# Mutating a minibinder against a DUF4440 protein

The target is a DUF4440 domain-containing protein from Archangium gephyra, and the sequence used here may cover just one domain. The site of interest combines helices, strands and loops, with both hydrophobic and polar side chains.

Target sequence: MGELFASGAVAQASSEAPAPDALFKELAALDGSLFDAFNGCELEKFTRHLTEDVEFYHDKGGLLRGRQPVRKQLAGGMCADASTRYRRELVPGSLKVYPLNDYFAAARKGTPHPYLYGAVQTGTQRIYVTQKGQKETPVAVAQFTHVWQYKNGKWLLSRMLSFDHQDVK

Starting binder, 80 residues: DEEEEAEEAFDIIIEIAEEVLEQFERRHDSGDDDDDDELPDLLFEVSYLARQLLKSFDPGSDKAFALRHIILRLFSFFIF

This is the structural model for those sequences.
Amino acid sequence: MGELFASGAVAQASSEAPAPDALFKELAALDGSLFDAFNGCELEKFTRHLTEDVEFYHDKGGLLRGRQPVRKQLAGGMCADASTRYRRELVPGSLKVYPLNDYFAAARKGTPHPYLYGAVQTGTQRIYVTQKGQKETPVAVAQFTHVWQYKNGKWLLSRMLSFDHQDVK
Amino acid sequence: DEEEEAEEAFDIIIEIAEEVLEQFERRHDSGDDDDDDELPDLLFEVSYLARQLLKSFDPGSDKAFALRHIILRLFSFFIF
Repeated sequence: MGELFASGAVAQASSEAPAPDALFKELAALDGSLFDAFNGCELEKFTRHLTEDVEFYHDKGGLLRGRQPVRKQLAGGMCADASTRYRRELVPGSLKVYPLNDYFAAARKGTPHPYLYGAVQTGTQRIYVTQKGQKETPVAVAQFTHVWQYKNGKWLLSRMLSFDHQDVK
Repeated sequence: DEEEEAEEAFDIIIEIAEEVLEQFERRHDSGDDDDDDELPDLLFEVSYLARQLLKSFDPGSDKAFALRHIILRLFSFFIF
């Protein structure tokens, strides 16, 4: 999961602030690993991507605060029954990534990203469902915004927003 | 018998699920009481019951289809 980008001895020793393409690739990989975990209902792997104080804003279901309430909703909801599984797909071409820098902070020693503290990640996602014995069918399309924190060489998801849900016609 | 009991449970579960969905869809103003927090737990409970009941019907039956459909509608409020 994060070994390649977190194995930063080479990147830290020789890297500058990541070029926009490099940051995009890094956050795209994080999106992939996060939702691979969800799609396999590997909830421990999923929650390890989250900050303790994560918040999930849903345009219909309200606000969840905290890693455990998010885990509980997944365990009791979309991952509750092996005979009914949901899959999240990032719409190809929709992902955008924007760096967040704190120029008030003292530059951090020995890091290629002296002011980077996070990233805003936006895009469009599709949700599918597979029920036992049935073909996978689409359920919804939604917009998302994710805020990732970058701290001590590690990316953690602190804010998830899913909104503008549209039923698939 | 067991089929008759499943048929009666089906009617009850569908009715409860529709009522829960109605309450969620009506929840849209800021002036509601503090009991609105109960709706997510109720949604999960009704969904659990619907999934258990689904096991009592042939997967290709109209009632199994209806149960799967109502479960999807219940979770539309919490999918990513």

Every structure and effect described here is computed, with outcomes judged at the modelled interface, and nothing is measured. Each round mutates the working design, the best so far, and is compared with it. The starting binder has no reliable placement on the target.

## Round 1: R68S and F77Y

This pair is predicted to be deleterious. Both mutations fall in the binder's third helix, one removing a positive charge and the other adding a hydroxyl to a ring. Neither design docks convincingly, so contacts cannot explain the difference, and the pair is dropped.

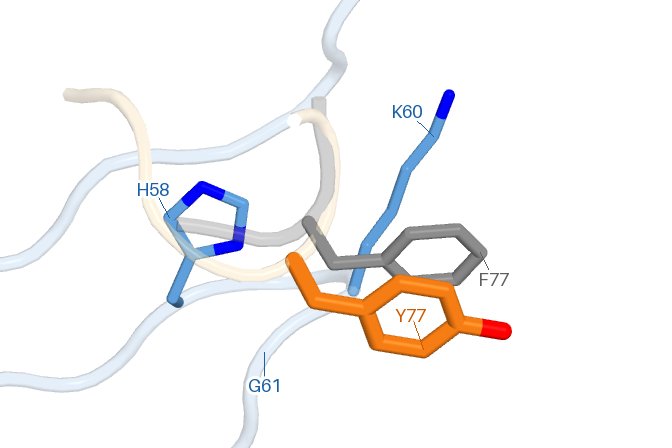
F77Y near target His58, Lys60 and Gly61, with the old side chain gray, the new one orange and target residues blue. Dashes in these pictures mark polar contacts in a single prediction; the text counts only contacts that most of the models share.

## Round 2: R68S

R68S alone is computed to be unfavorable. The binder's placement remains uncertain, so the loss cannot be traced to any interaction. The starting sequence stays as the working design.

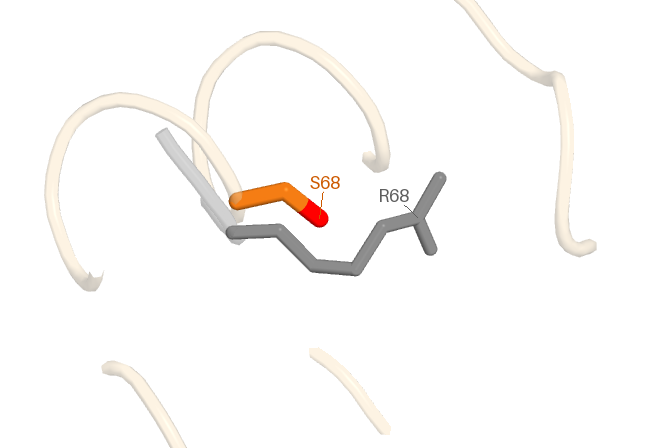
R68S, with the old binder laid onto the new pose and no target residue close enough to draw.

## Round 3: P40R and P59D

The variant is predicted to bind far more tightly. A credible pose emerges, in which binder Arg40, in the second helix, hydrogen-bonds to target Gln73 and the backbone of Gly61. Binder Asp59, in a loop, only grazes target Lys132, Gly133 and Gln134.

Arginine offers hydrogen-bond donors on a long side chain, and replacing proline may also steady the helix, but neither mutation is isolated. Both are carried forward.

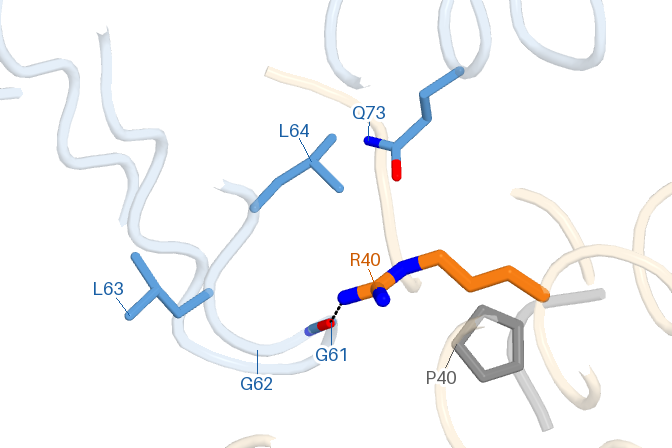
P40R with target Gly61, Gly62, Leu63, Leu64 and Gln73.

## Round 4: F75H

F75H is predicted to be beneficial. In the binder's third helix, Phe75 rests against target Gly77 and Tyr86. Histidine still lies against Tyr86 and adds a hydrogen bond to it, so a ring with polar atoms seems to suit this neighbor.

Elsewhere, binder Ile79 loses touch with target Ile127, and the binder's Phe80 backbone loses its hydrogen bond to target Gln125. His75 nevertheless joins the working design.

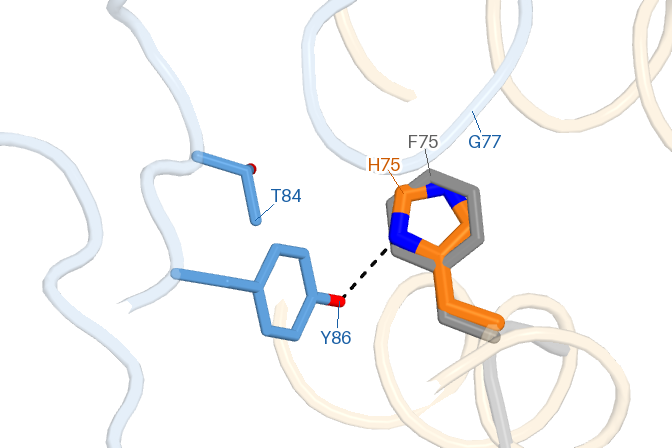
F75H with target Gly77, Thr84 and Tyr86.

## Round 5: R68S and I79K

Together these are predicted to bind far more weakly. Binder Arg68 lies along target Gln131 and Gln134, whereas serine retains only the backbone hydrogen bond to Gln131.

In the binder's terminal loop, Lys79 preserves isoleucine's backbone hydrogen bonds to target His58 and His165 and its contact with Met78 and Tyr86, while trading packing against His165 for Val139. A charge in these largely nonpolar surroundings is plausibly costly, though this round cannot divide the blame. Neither mutation is kept.

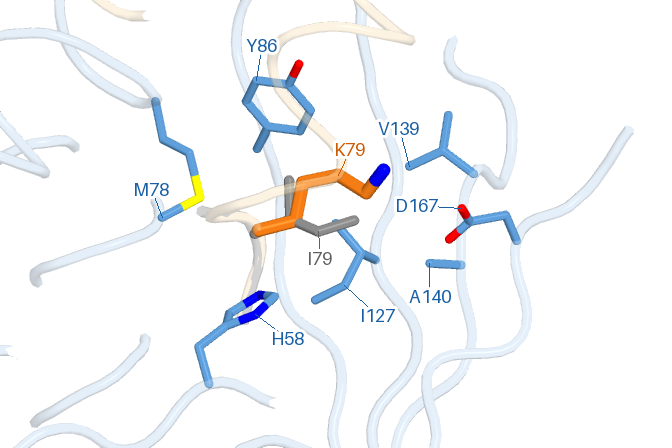
I79K with target His58, Met78, Tyr86, Ile127, Val139, Ala140 and Asp167.

## Round 6: F77Y

This mutation is predicted to be neutral. Binder Phe77 covers target Lys60 and Gly61, while tyrosine keeps only Lys60, and binder His75 gains contact with target Gly77. The extra hydroxyl finds no evident partner, and phenylalanine stays.

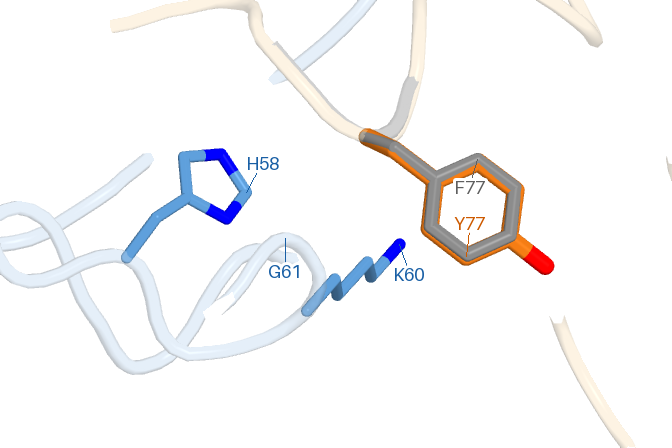
F77Y with target His58, Lys60 and Gly61.

## Round 7: I71F and F80D

The pair is computed to be strongly unfavorable, and the binder can no longer be placed reliably. Ile71, in its third helix, only skims target Thr84 and Gln131. Its terminal Phe80, however, sits in a hydrophobic pocket formed by target Phe35, Phe38, Phe46, Phe56, Leu74 and Met78.

Aspartate would leave that pocket underfilled and bury a charge, a likely cause, although the bulkier residue at 71 may contribute. Both are discarded.

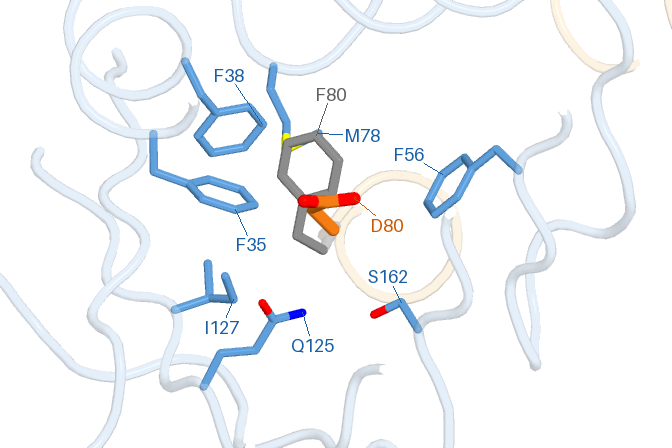
F80D with target Phe35, Phe38, Phe56, Met78, Gln125, Ile127 and Ser162.

## Round 8: L72G and F80E

Predicted binding is much worse, again without a dependable pose. Glycine removes the third-helix leucine that contacts target Tyr86 and Val129, and it tends to loosen helices. Glutamate at binder position 80 is longer than aspartate but similarly ill-matched to an aromatic pocket. Either mutation could be responsible, and neither is retained.

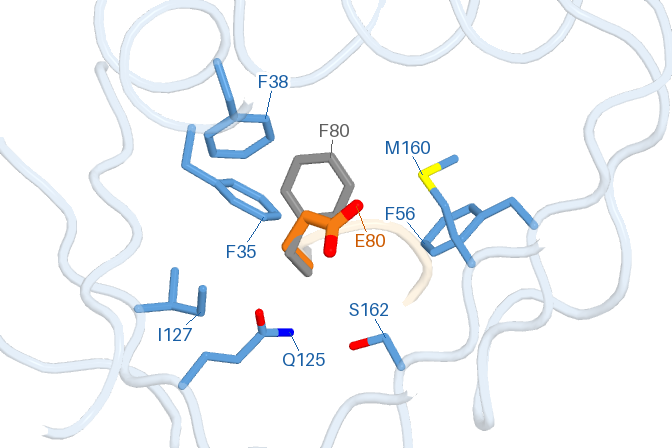
F80E with target Phe35, Phe38, Phe56, Gln125, Ile127, Met160 and Ser162.

## Round 9: F44Q and I71Y

These mutations are predicted to be strongly deleterious, leaving the docking uncertain. Phe44, in the binder's second helix, leans on target Gln73 and Gly76, a surface that polar glutamine may cover less well. Alternatively, tyrosine may crowd the spot where binder Ile71 makes only glancing contact. The working design is unchanged.

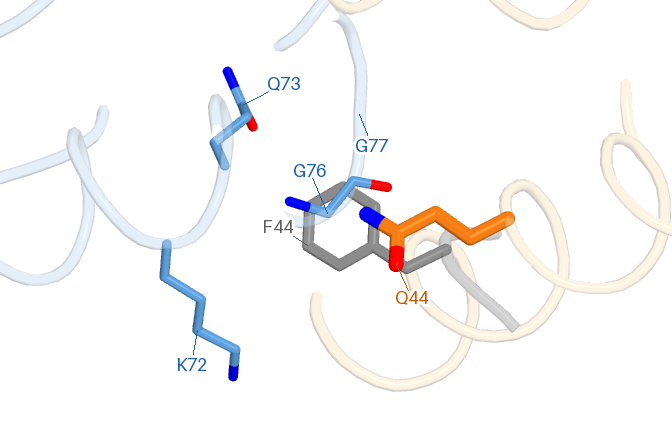
F44Q with target Lys72, Gln73, Gly76 and Gly77.

## Round 10: R68S

The single mutant is predicted to bind more weakly. Binder Ser68 only brushes target Gln131, giving up the backbone hydrogen bond and arginine's contact with Gln134. The binder's Phe77 backbone gains a hydrogen bond to target His58, apparently without compensating.

Arginine's reach seems useful, and it stays. The loss is smaller than in round 5, suggesting that I79K added its own penalty there.

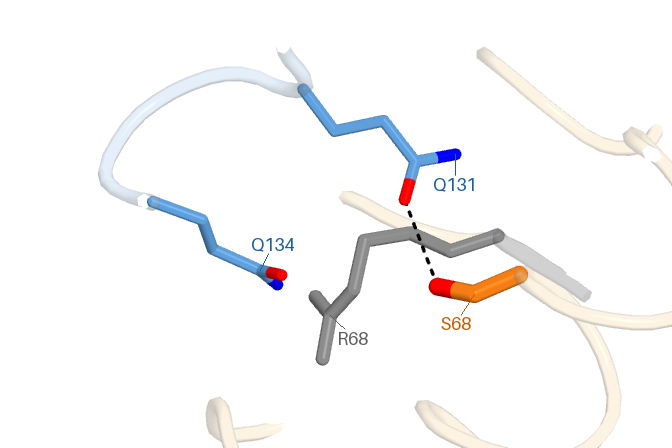
R68S with target Gln131 and Gln134.

## Round 11: F44M and I79F

This combination is computed to be favorable. Binder Met44 maintains the contacts with target Gln73 and Gly76. Binder Phe79 keeps its backbone hydrogen bonds and its contact with target Met78 and Tyr86, and exchanges packing against His165 for Ile127, Val139 and Ala140.

Binder Arg40 also gains a hydrogen bond to the target's Leu63 backbone, while the binder's Phe80 regains its bond to Gln125 but loses contact with Met78. Fuller hydrophobic coverage at 79 is a reasonable explanation, though the credit cannot be separated. Both mutations enter the working design.

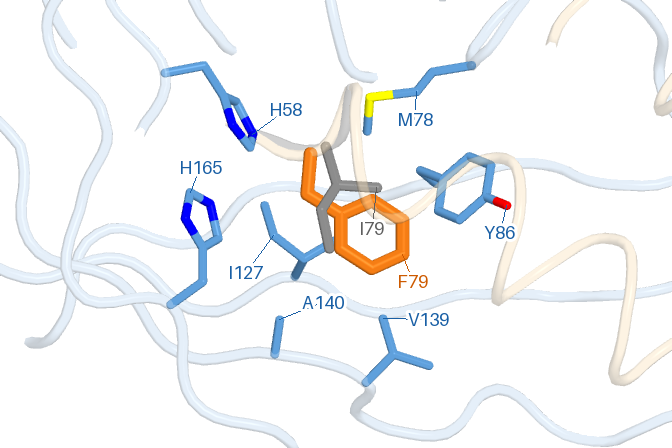
I79F with target His58, Met78, Tyr86, Ile127, Val139, Ala140 and His165.

## Round 12: H28R

H28R leaves predicted binding essentially unchanged. His28, in the binder's first helix, has no persistent target contact, and arginine only just reaches target Lys60. The position appears peripheral, and histidine remains.

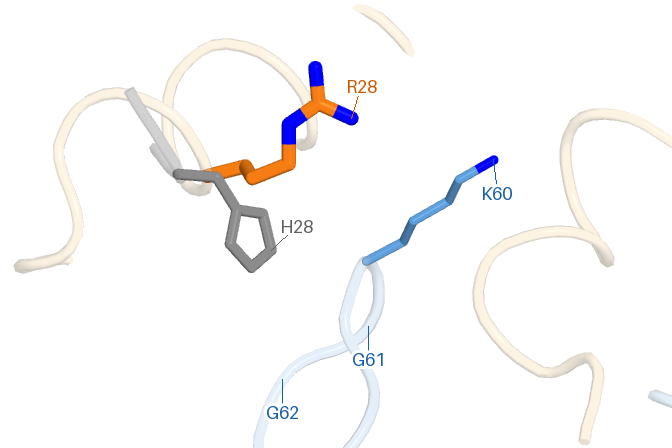
H28R with target Lys60, Gly61 and Gly62.

## Round 13: R40Y and L72R

The variant is predicted to bind worse. Binder Tyr40 merely rests on target Gln73, losing arginine's hydrogen bonds to that residue and to the Gly61 and Leu63 backbones, along with its Leu64 contact. Binder Arg72 keeps target Val129 and hydrogen-bonds to Gln131, but lacks leucine's contact with Tyr86. Contact with target Met78 shifts from binder Phe79 to Phe80.

Both the lost hydrogen bonds and a charge beside valine could matter. The pair is set aside.

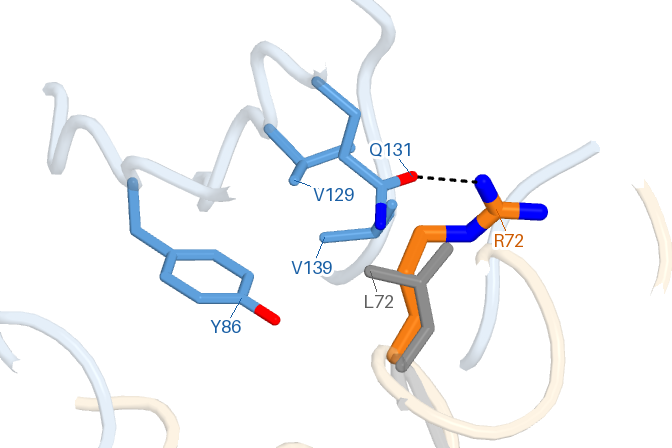
L72R with target Tyr86, Val129, Gln131 and Val139.

## Round 14: Y48R

The predicted effect is neutral. Neither tyrosine nor arginine at this position in the binder's second helix engages the target consistently, which probably explains the indifference. Tyr48 stays.

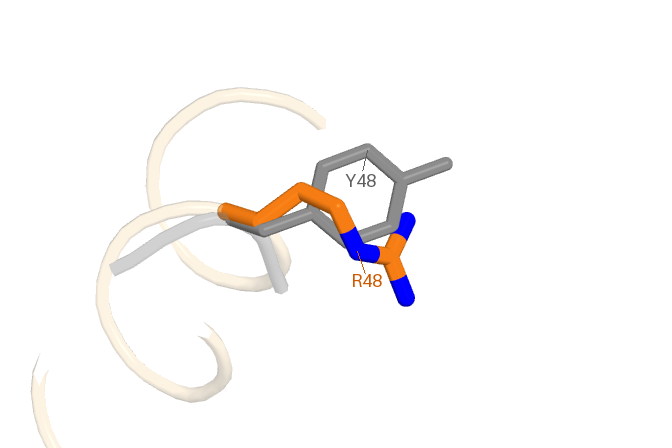
Y48R, with no target residue near enough to draw.

## Round 15: R51I and L72I

This pair is predicted to bind more tightly. In the binder's second helix, Ile51 gives up arginine's salt bridge to target Asp81 but lies against both Asp81 and Thr84. Binder Gln52 and Lys55 now supply Asp81 with a hydrogen bond and a salt bridge, respectively.

Binder Ile72 keeps target Val129 and Gln131 and swaps Tyr86 for Val139. Binder Met44 gains target Lys72, while binder Phe79 loses Met78. The branched side chains may fit more snugly while neighbors satisfy the charge, but their contributions are not separated. Both are carried forward.

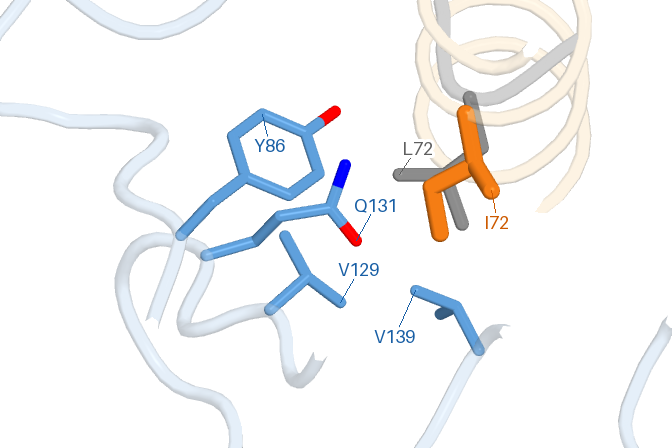
L72I with target Tyr86, Val129, Gln131 and Val139.

## The final design

The best design overall carries P40R, F44M, R51I, P59D, L72I, F75H and I79F. It is predicted to bind far better than the start, with a confidently modelled interface.

Final sequence: DEEEEAEEAFDIIIEIAEEVLEQFERRHDSGDDDDDDELRDLLMEVSYLAIQLLKSFDDGSDKAFALRHIIIRLHSFFFF

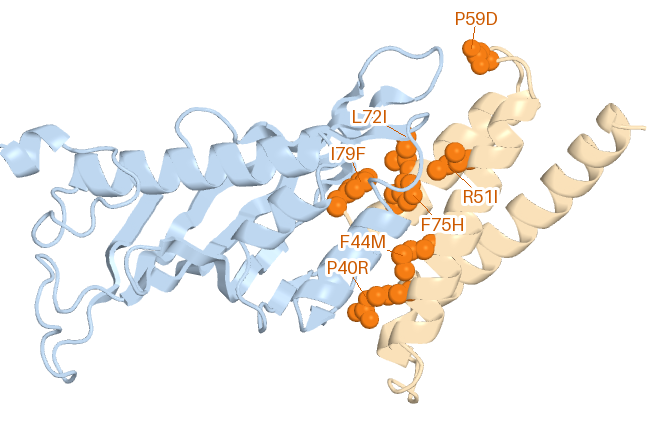
The whole final complex, with the target pale blue, the binder pale orange and side chains that differ from the start as orange spheres.

## What this target wants from a binder

The predictions favor an aromatic end to the binder, with Phe80 in the phenylalanine-rich pocket and Phe79 against target Tyr86, Ile127, Val139 and Ala140. The backbone of these binder residues hydrogen-bonds to target His58, Gln125 and His165.

In the third helix, they favor a long arginine at 68 beside target Gln131 and Gln134, an aliphatic residue at 72 against Val129, and histidine at 75 to hydrogen-bond with Tyr86. Position 77 accepts phenylalanine or tyrosine, and the untested Phe78 contacts target Gln73, Gly77 and Met78.

In the second helix, the favored design has Arg40 reaching the target's Gly61 backbone, with nonpolar residues at 44 and 51. Binder Asp41 pairs with target Lys72, while binder Gln52 and Lys55 engage target Asp81. Mutations at binder positions 28 and 48 make little predicted difference.

The predictions argue against shortening Arg68. They also discourage charges at 72, 79 or 80, glycine at 72, aromatics at 40 or 71, and glutamine at 44, although each of these was tested only alongside another mutation.